# Tuning a nanobody against an Acinetobacter PrtN family protein

The site on this Acinetobacter pyocin activator PrtN family protein poses a mixed chemical problem. Leucines and aromatic rings lie among charged residues, so a binder must cover greasy surface without burying charges unpaired.

Target sequence: MNRNNLSEQPIELNSQEFVVGDMVVVNELDHKEIFEVFGFYYSTPKRLFVKSACGKQLTLPVQFFRSASIAELEAKRRLTAEELARAEVS

Starting nanobody: QVQLQESGGGLVQAGGSLRLSCAVSGIIFSNYMMYWYRQAPGKQRELVAIILTDSSTMYADSAKGRFTISRDNTKNTVYLQMDNLKPEDTAVYYCNAINPRGDYWGQGTQVTVSS

Folding the sequences together gives this model.
């Protein structure tokens, strides 16, 4: 008997939770585009489907993404750790 | 029936090179993003390289500058050229084909780099 799809998914406060429309950047890859979440693939681990403004699509496990900061949205690209630290001081 | 078949693994001395291949059947290959992962004994599987449907590429830090992913849509095959191999590259290497409609894995090919 397999009825698990009718249950609500648990919410984990320390997991990275994303929804469709969230703006994200890719960690640990040499790639600076900002992406928008447009879907999910429920594998282990769960994957995001994301698209860039130019229409490039990719999927990766959720651990490869983080939310784009306000500074990154303004710059329209992922910022380095030094750039993010400078923006955060203000 | 979807099949992914890796090949090209083996034993190689440190500093050497190998070229892995993954032949794919049973899908429209050009519609799939292609990934190489690896898993060493006692470690979690880690991403190595990605090639998207438009042939753009991305690399994990451990692979950049040494490994090159490529695809040939006429042969339904993805490749991983591995140069300047190190003992820490020893692992089983897996190819993965994915798009919104499907997520398929090969059985893996062993790469062993001796010092």
């Amino acid at each position: 008997m397999n009825r698990n799809n009718l249950s609500e998914q648990p919410i984990e406060l320390n997991s990275q939770e994303f929804v469709v429309g969230d703006m994200v950047v890719v960690n640990e890859l040499d790639h600076k585009e900002i992406f928008e979440v447009f879907g999910f693939y429920y594998s282990t681990p769960k994957r995001l489907f994301v698209k860039s403004a130019c229409g490039k699509q990719l999927t990766l496990p959720v651990q490869f993404f983080r939310s784009a900061s306000i500074a990154e949205l303004e710059a329209k690209r992922r910022l380095t750790a030094e750039e993010l630290a400078r923006a955060e001081v203000s | 029936q979807v099949q992914l078949q890796e090949s090209g693994g083996g034993l190689v001395q440190a500093g050497g090179s190998l070229r892995l291949s993954c032949a794919v059947s049973g899908i429209i290959f050009s519609n799939y993003m292609m990934y190489w992962y690896r898993q060493a004994p006692g470690k979690q599987r880690e991403l190595v390289a990605i090639i998207l449907t438009d042939s753009s590429t991305m690399y994990a830090d451990s692979a950049k500058g040494r490994f090159t992913i490529s695809r040939d849509n006429t042969k339904n095959t993805v490749y991983l050229q591995m140069d300047n191999l190190k003992p820490e590259d020893t692992a089983v290497y897996y190819c993965n084909a994915i798009n919104p409609r499907g997520d398929y894995w090969g059985q893996g090919t062993q790469v062993t780099v001796s010092s």

Structures and outcomes are all computed, and none has been tested experimentally. Numbering runs sequentially along each chain, without an antibody scheme.

Initially, the binder's CDR1, CDR2 and framework Leu47 cover a patch around target Leu29, Leu58, Leu60 and Phe64, while CDR3 meets target Tyr41, Arg47 and Phe49. Each candidate modifies the best design so far and is compared with it.

## P100R and D103E

With these CDR3 replacements the modelled interaction gets stronger, and both are kept. Arg100 packs against target Phe49, as proline did. Glu103 retains the contact with target Tyr41 and adds a salt bridge to target Arg47. That charge pair may outweigh the lost hydrogen bond from binder Asn96 to the same arginine.

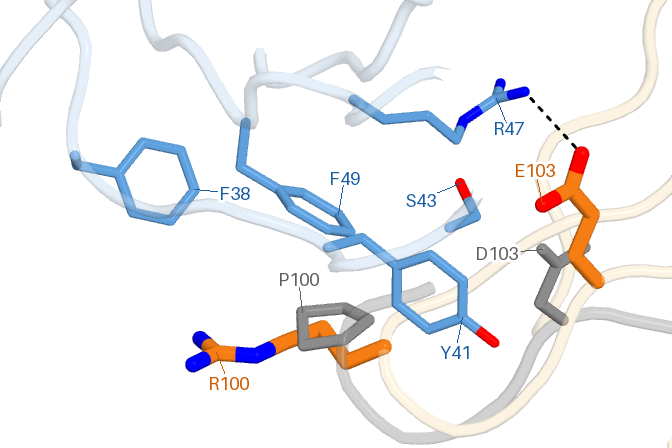
D103E and P100R near target Tyr41, Arg47 and Phe49, with old side chains gray, new ones orange and target residues blue. The close-ups each come from a single predicted structure, whose polar contacts are dashed; the discussion ignores those that don't recur across predictions.

## Y35W and I98D

This candidate is superior by the score and is carried forward. In CDR1, Trp35 gives up tyrosine's hydrogen bond to the target Thr59 backbone and lies against target Leu60, Pro61 and Phe64. In CDR3, Asp98 turns a packing contact with target Arg47 into a salt bridge. Both suit their surroundings, but the binder also shifts, so neither can take sole credit.

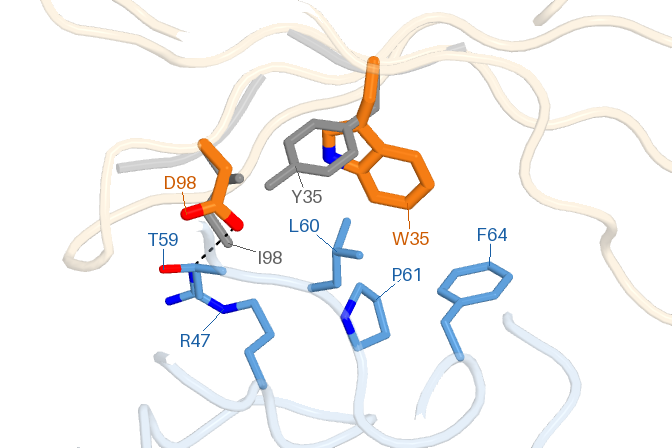
Y35W and I98D near target Arg47, Thr59, Leu60 and Phe64, with the old binder laid onto the new pose.

## D98T and Y104F

The pair is predicted to be harmless, but brings no gain and is dropped. Thr98 touches target Arg47 and Thr59 without a salt bridge, and Phe104 in CDR3 loses tyrosine's contact with target Asn4. The bridge from position 98 appears dispensable here.

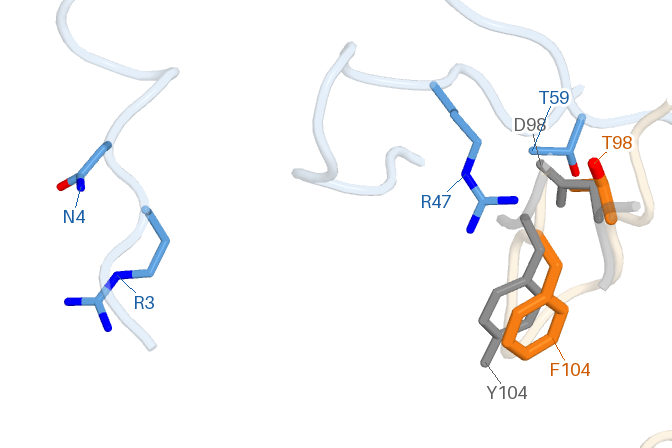
D98T and Y104F with target Asn4, Arg47 and Thr59.

## W35Y and E103D

Reverting these positions leaves the modelled interaction about the same, so Trp35 and Glu103 stay. Tyr35 again hydrogen-bonds to target Thr59, and Asp103 preserves the bridge to target Arg47. As the pose moves, binder Tyr37 gains target Phe64 while binder Ile50 loses target Leu60, among other trades that may cancel.

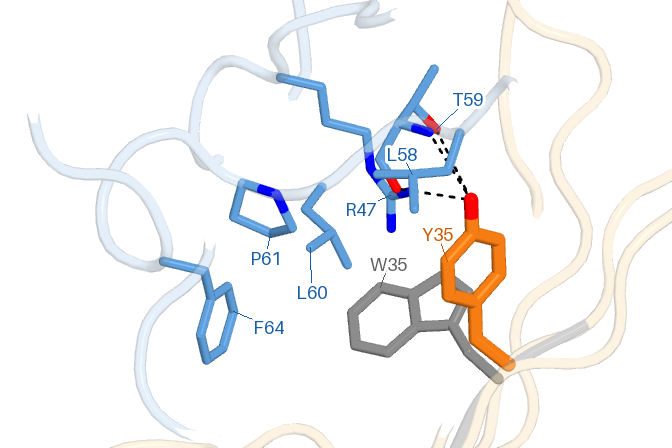
W35Y beside target Thr59, Leu60, Pro61 and Phe64.

## S56H and R100S

Here the modelled interaction gets weaker, and the candidate is discarded. His56 in CDR2 rests against target Lys56, which serine only grazed. Ser100 still touches target Tyr41, but loses arginine's packing on target Phe49 and its backbone hydrogen bond to target Arg47. Serine may be too short to cover this aromatic surface.

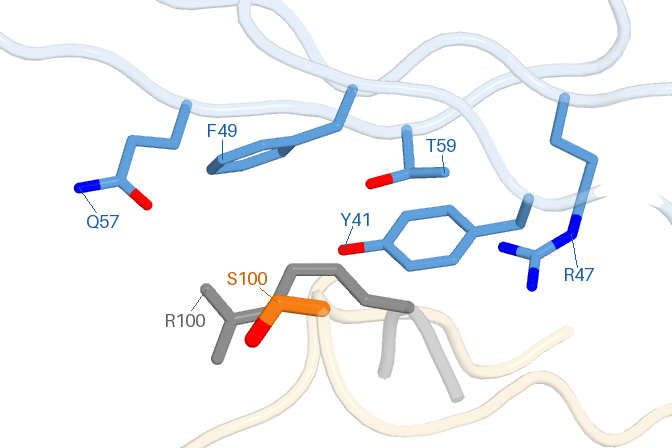
R100S near target Tyr41, Arg47 and Phe49.

## Y59K and D98F

These replacements are predicted to be very harmful, and no reliable complex emerges. Tyr59 in CDR2 had a backbone hydrogen bond with target Asp30, which lysine could in principle preserve. Since isoleucine and threonine both fit at 98, phenylalanine's bulk beside target Arg47 is a likelier problem than lost charge.

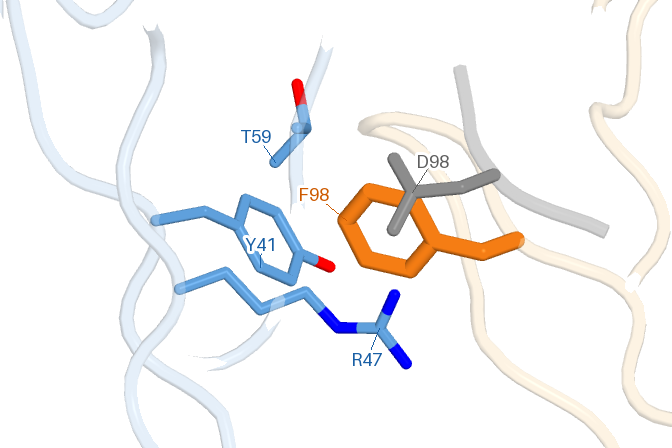
D98F with target Tyr41, Arg47 and Thr59.

## W35H and R100L

This candidate is far inferior by the score and cannot be placed with confidence. Histidine offers target Leu60 and Phe64 a smaller, more polar ring, and leucine lacks arginine's reach along target Tyr41 and Phe49. Their separate effects are unknown.

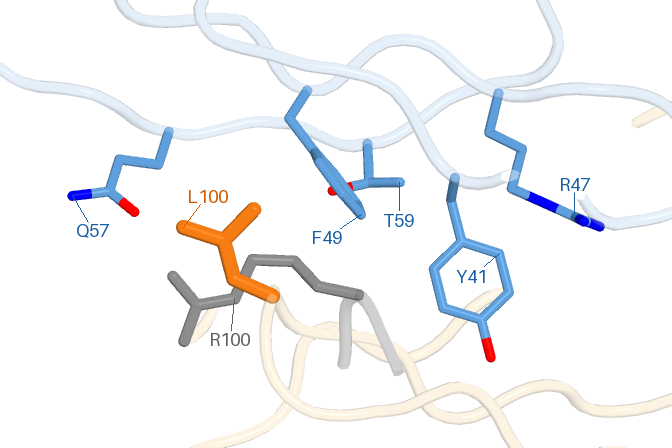
R100L near target Tyr41, Arg47 and Phe49.

## I50L and Y104R

The modelled interaction becomes much weaker. In a shifted pose, Leu50 in CDR2 touches target Leu29, where isoleucine touched target Leu60. Arg104 finds no lasting partner in place of target Asn4, and binder Asp61 leaves target Glu28. These modest changes do not explain so large a drop.

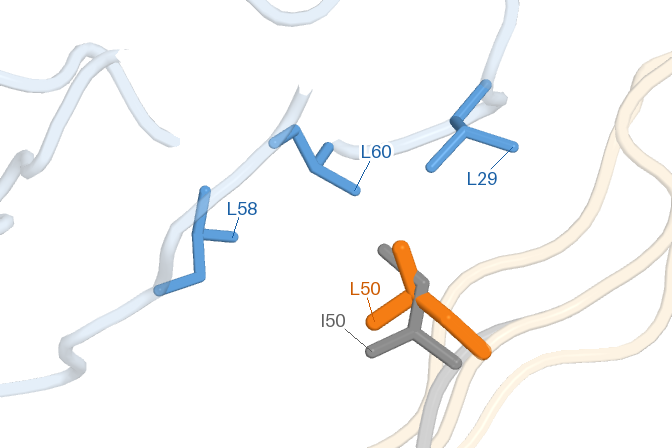
I50L among target Leu29, Leu58 and Leu60.

## M33P and R100N

The prediction is that this pair is severely harmful, with no dependable pose. Met33 in CDR1 packed against target Leu58, and proline may both remove that contact and distort the backbone. Asparagine offers the target's aromatic rings less surface than Arg100.

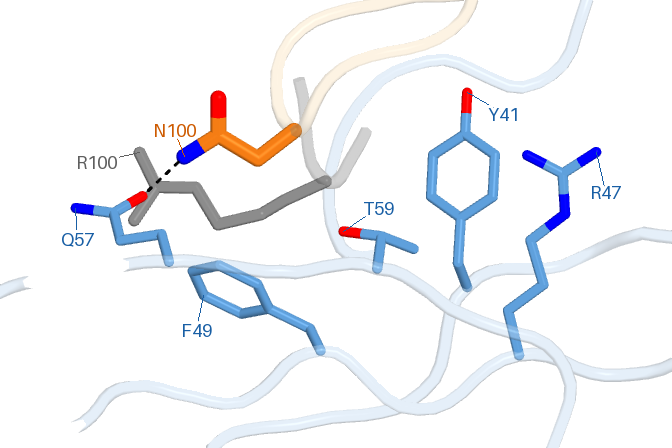
R100N beside target Tyr41, Arg47 and Phe49.

## R100P and E103D

Restoring these starting residues is far inferior by the score, and the binding mode becomes uncertain. Asp103 has already bridged to target Arg47 successfully, so suspicion falls on Pro100, which lacks arginine's reach and a backbone NH. Proline did fit the starting design, so its effect probably depends on the other replacements.

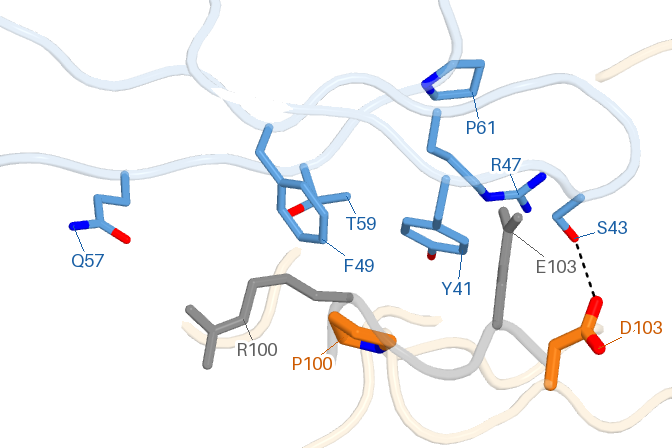
R100P and E103D near target Tyr41, Arg47 and Phe49.

## W35V and E103D

The modelled interaction gets stronger, making this the best design so far. Val35 has no steady target contact, but the binder shifts and its Tyr37 meets target Phe64. Asp103 keeps the bridge to target Arg47 and adds hydrogen bonds to target Tyr41 and Ser43.

The W35Y and E103D candidate differs from this one only at 35, so valine is favored over tyrosine in this setting. A small side chain may let CDR3 settle more snugly.

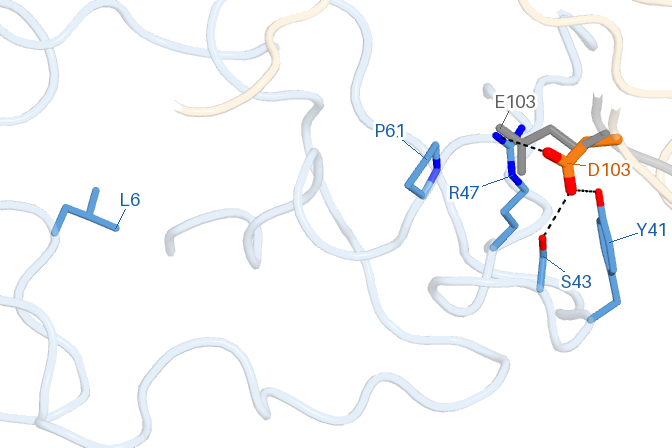
E103D with target Tyr41, Ser43 and Arg47.

## N96G and R100E

Together these CDR3 replacements are predicted to be very harmful. Gly96 cannot make asparagine's hydrogen bond to target Arg47. Glu100 touches target Tyr41 but gives up arginine's packing on target Phe49 and hydrogen bond to target Gln57. Binder Asp98 and Gly102 also lose their hydrogen bonds to target Tyr41, suggesting that the loop's whole polar network suffers.

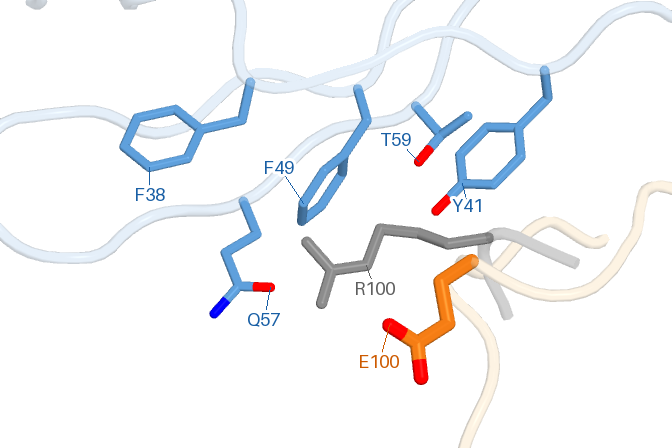
R100E near target Tyr41, Phe49 and Gln57.

## M58Y and Y59V

This CDR2 pair is superior by the score and is adopted. Like methionine, Tyr58 packs against target Leu29, His31 and Leu58. It loses target Lys56 but gains a hydrogen bond to target Glu33, a plausible benefit of a ring with a polar tip. Val59 preserves the backbone bond to target Asp30, while binder Ile50 and Leu52 gain contact with target Leu58.

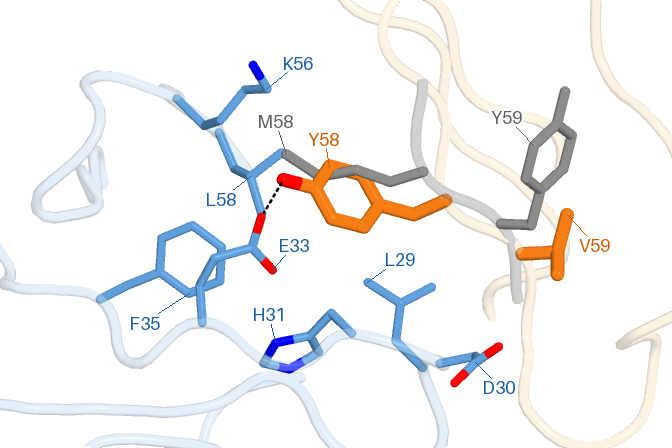
M58Y and Y59V near target Leu29, Asp30, His31, Glu33 and Leu58.

## I50W and R100L

The modelled interaction gets much weaker, leaving no trustworthy pose. Ile50 was nestled among target Leu29, Leu58 and Leu60, where tryptophan probably lacks room. Leu100 cannot reproduce arginine's hydrogen bond to target Gln57 and may cover target Phe38 and Phe49 less well.

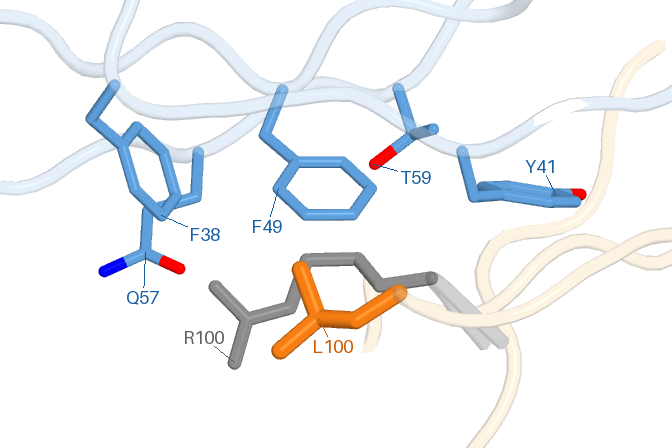
R100L near target Phe38, Phe49 and Gln57, with the variant laid onto the earlier design's pose.

## G102Y and D103N

These CDR3 replacements are predicted to be harmless, but are not kept. Tyr102 loses glycine's backbone bond to target Tyr41. Asn103 still touches target Arg47, without the salt bridge or the hydrogen bonds to target Tyr41 and Ser43. Binder Arg100 regains a backbone bond to target Arg47, but the contacts do not fully explain the tie.

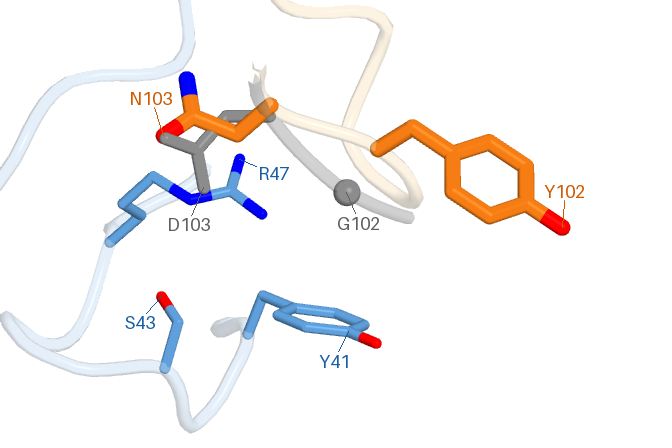
G102Y and D103N with target Tyr41, Ser43 and Arg47.

## I50P and L52Y

This candidate is far inferior by the score and yields no convincing complex. Ile50 and Leu52 both packed against target Leu58. Proline may disrupt the strand leading into CDR2, and tyrosine may crowd the patch.

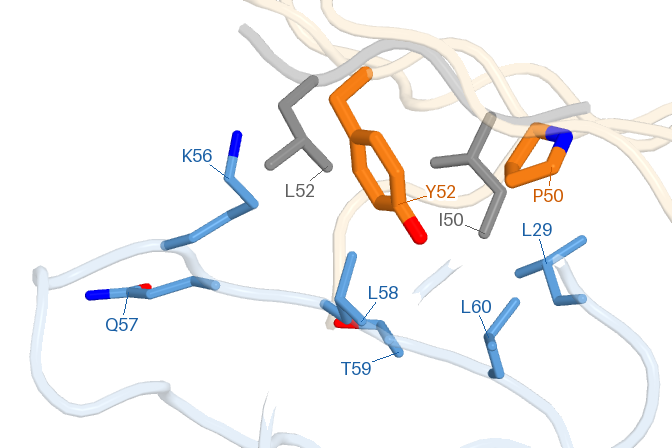
I50P and L52Y near target Leu29, Leu58 and Leu60.

## The resulting design

The overall best is the M58Y and Y59V candidate, which differs from the start by Y35V, M58Y, Y59V, I98D and P100R. Its interface is confidently modelled, and its predicted interaction is far stronger than the start's.

Final sequence: QVQLQESGGGLVQAGGSLRLSCAVSGIIFSNYMMVWYRQAPGKQRELVAIILTDSSTYVADSAKGRFTISRDNTKNTVYLQMDNLKPEDTAVYYCNADNRRGDYWGQGTQVTVSS

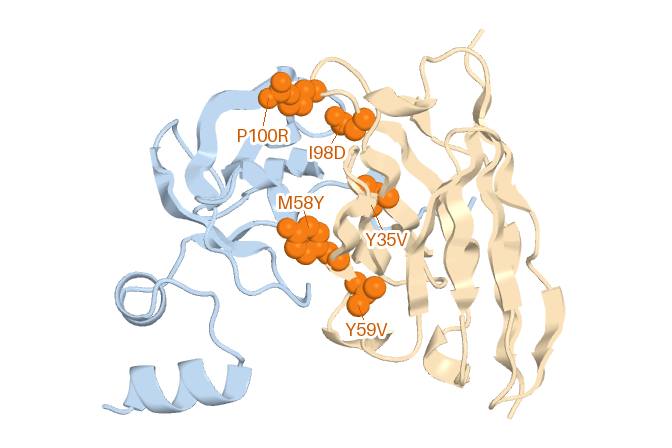
The whole final complex, with the target pale blue, the binder pale orange and side chains that differ from the start as orange spheres.

## What this target wants

The predictions favor moderately sized hydrophobic side chains over the target's leucine patch, supplied by binder Met33, Leu47, Ile50 and Leu52. Binder Tyr37 covers target Phe64, and position 35 can be small. At the rim, binder Tyr58 combines packing with a hydrogen bond to target Glu33, while binder Asp54, Asp61 and Lys64 pair with target Lys56, Arg78 and Asp30, respectively.

In CDR3, they favor compact polar residues around target Tyr41 and Arg47: Asn96, Asp98 and Asp103, although either aspartate's charge can be lost without a predicted penalty. Binder Arg100 suits target Phe38, Phe49 and Gln57 with its long chain and hydrogen-bonding tip.

The predictions argue against replacing Arg100 or Ile50, putting proline at binder position 33, or placing bulky rings at binder positions 52 and 98. Each of those warnings comes from paired replacements, so the blame on any single residue remains an inference.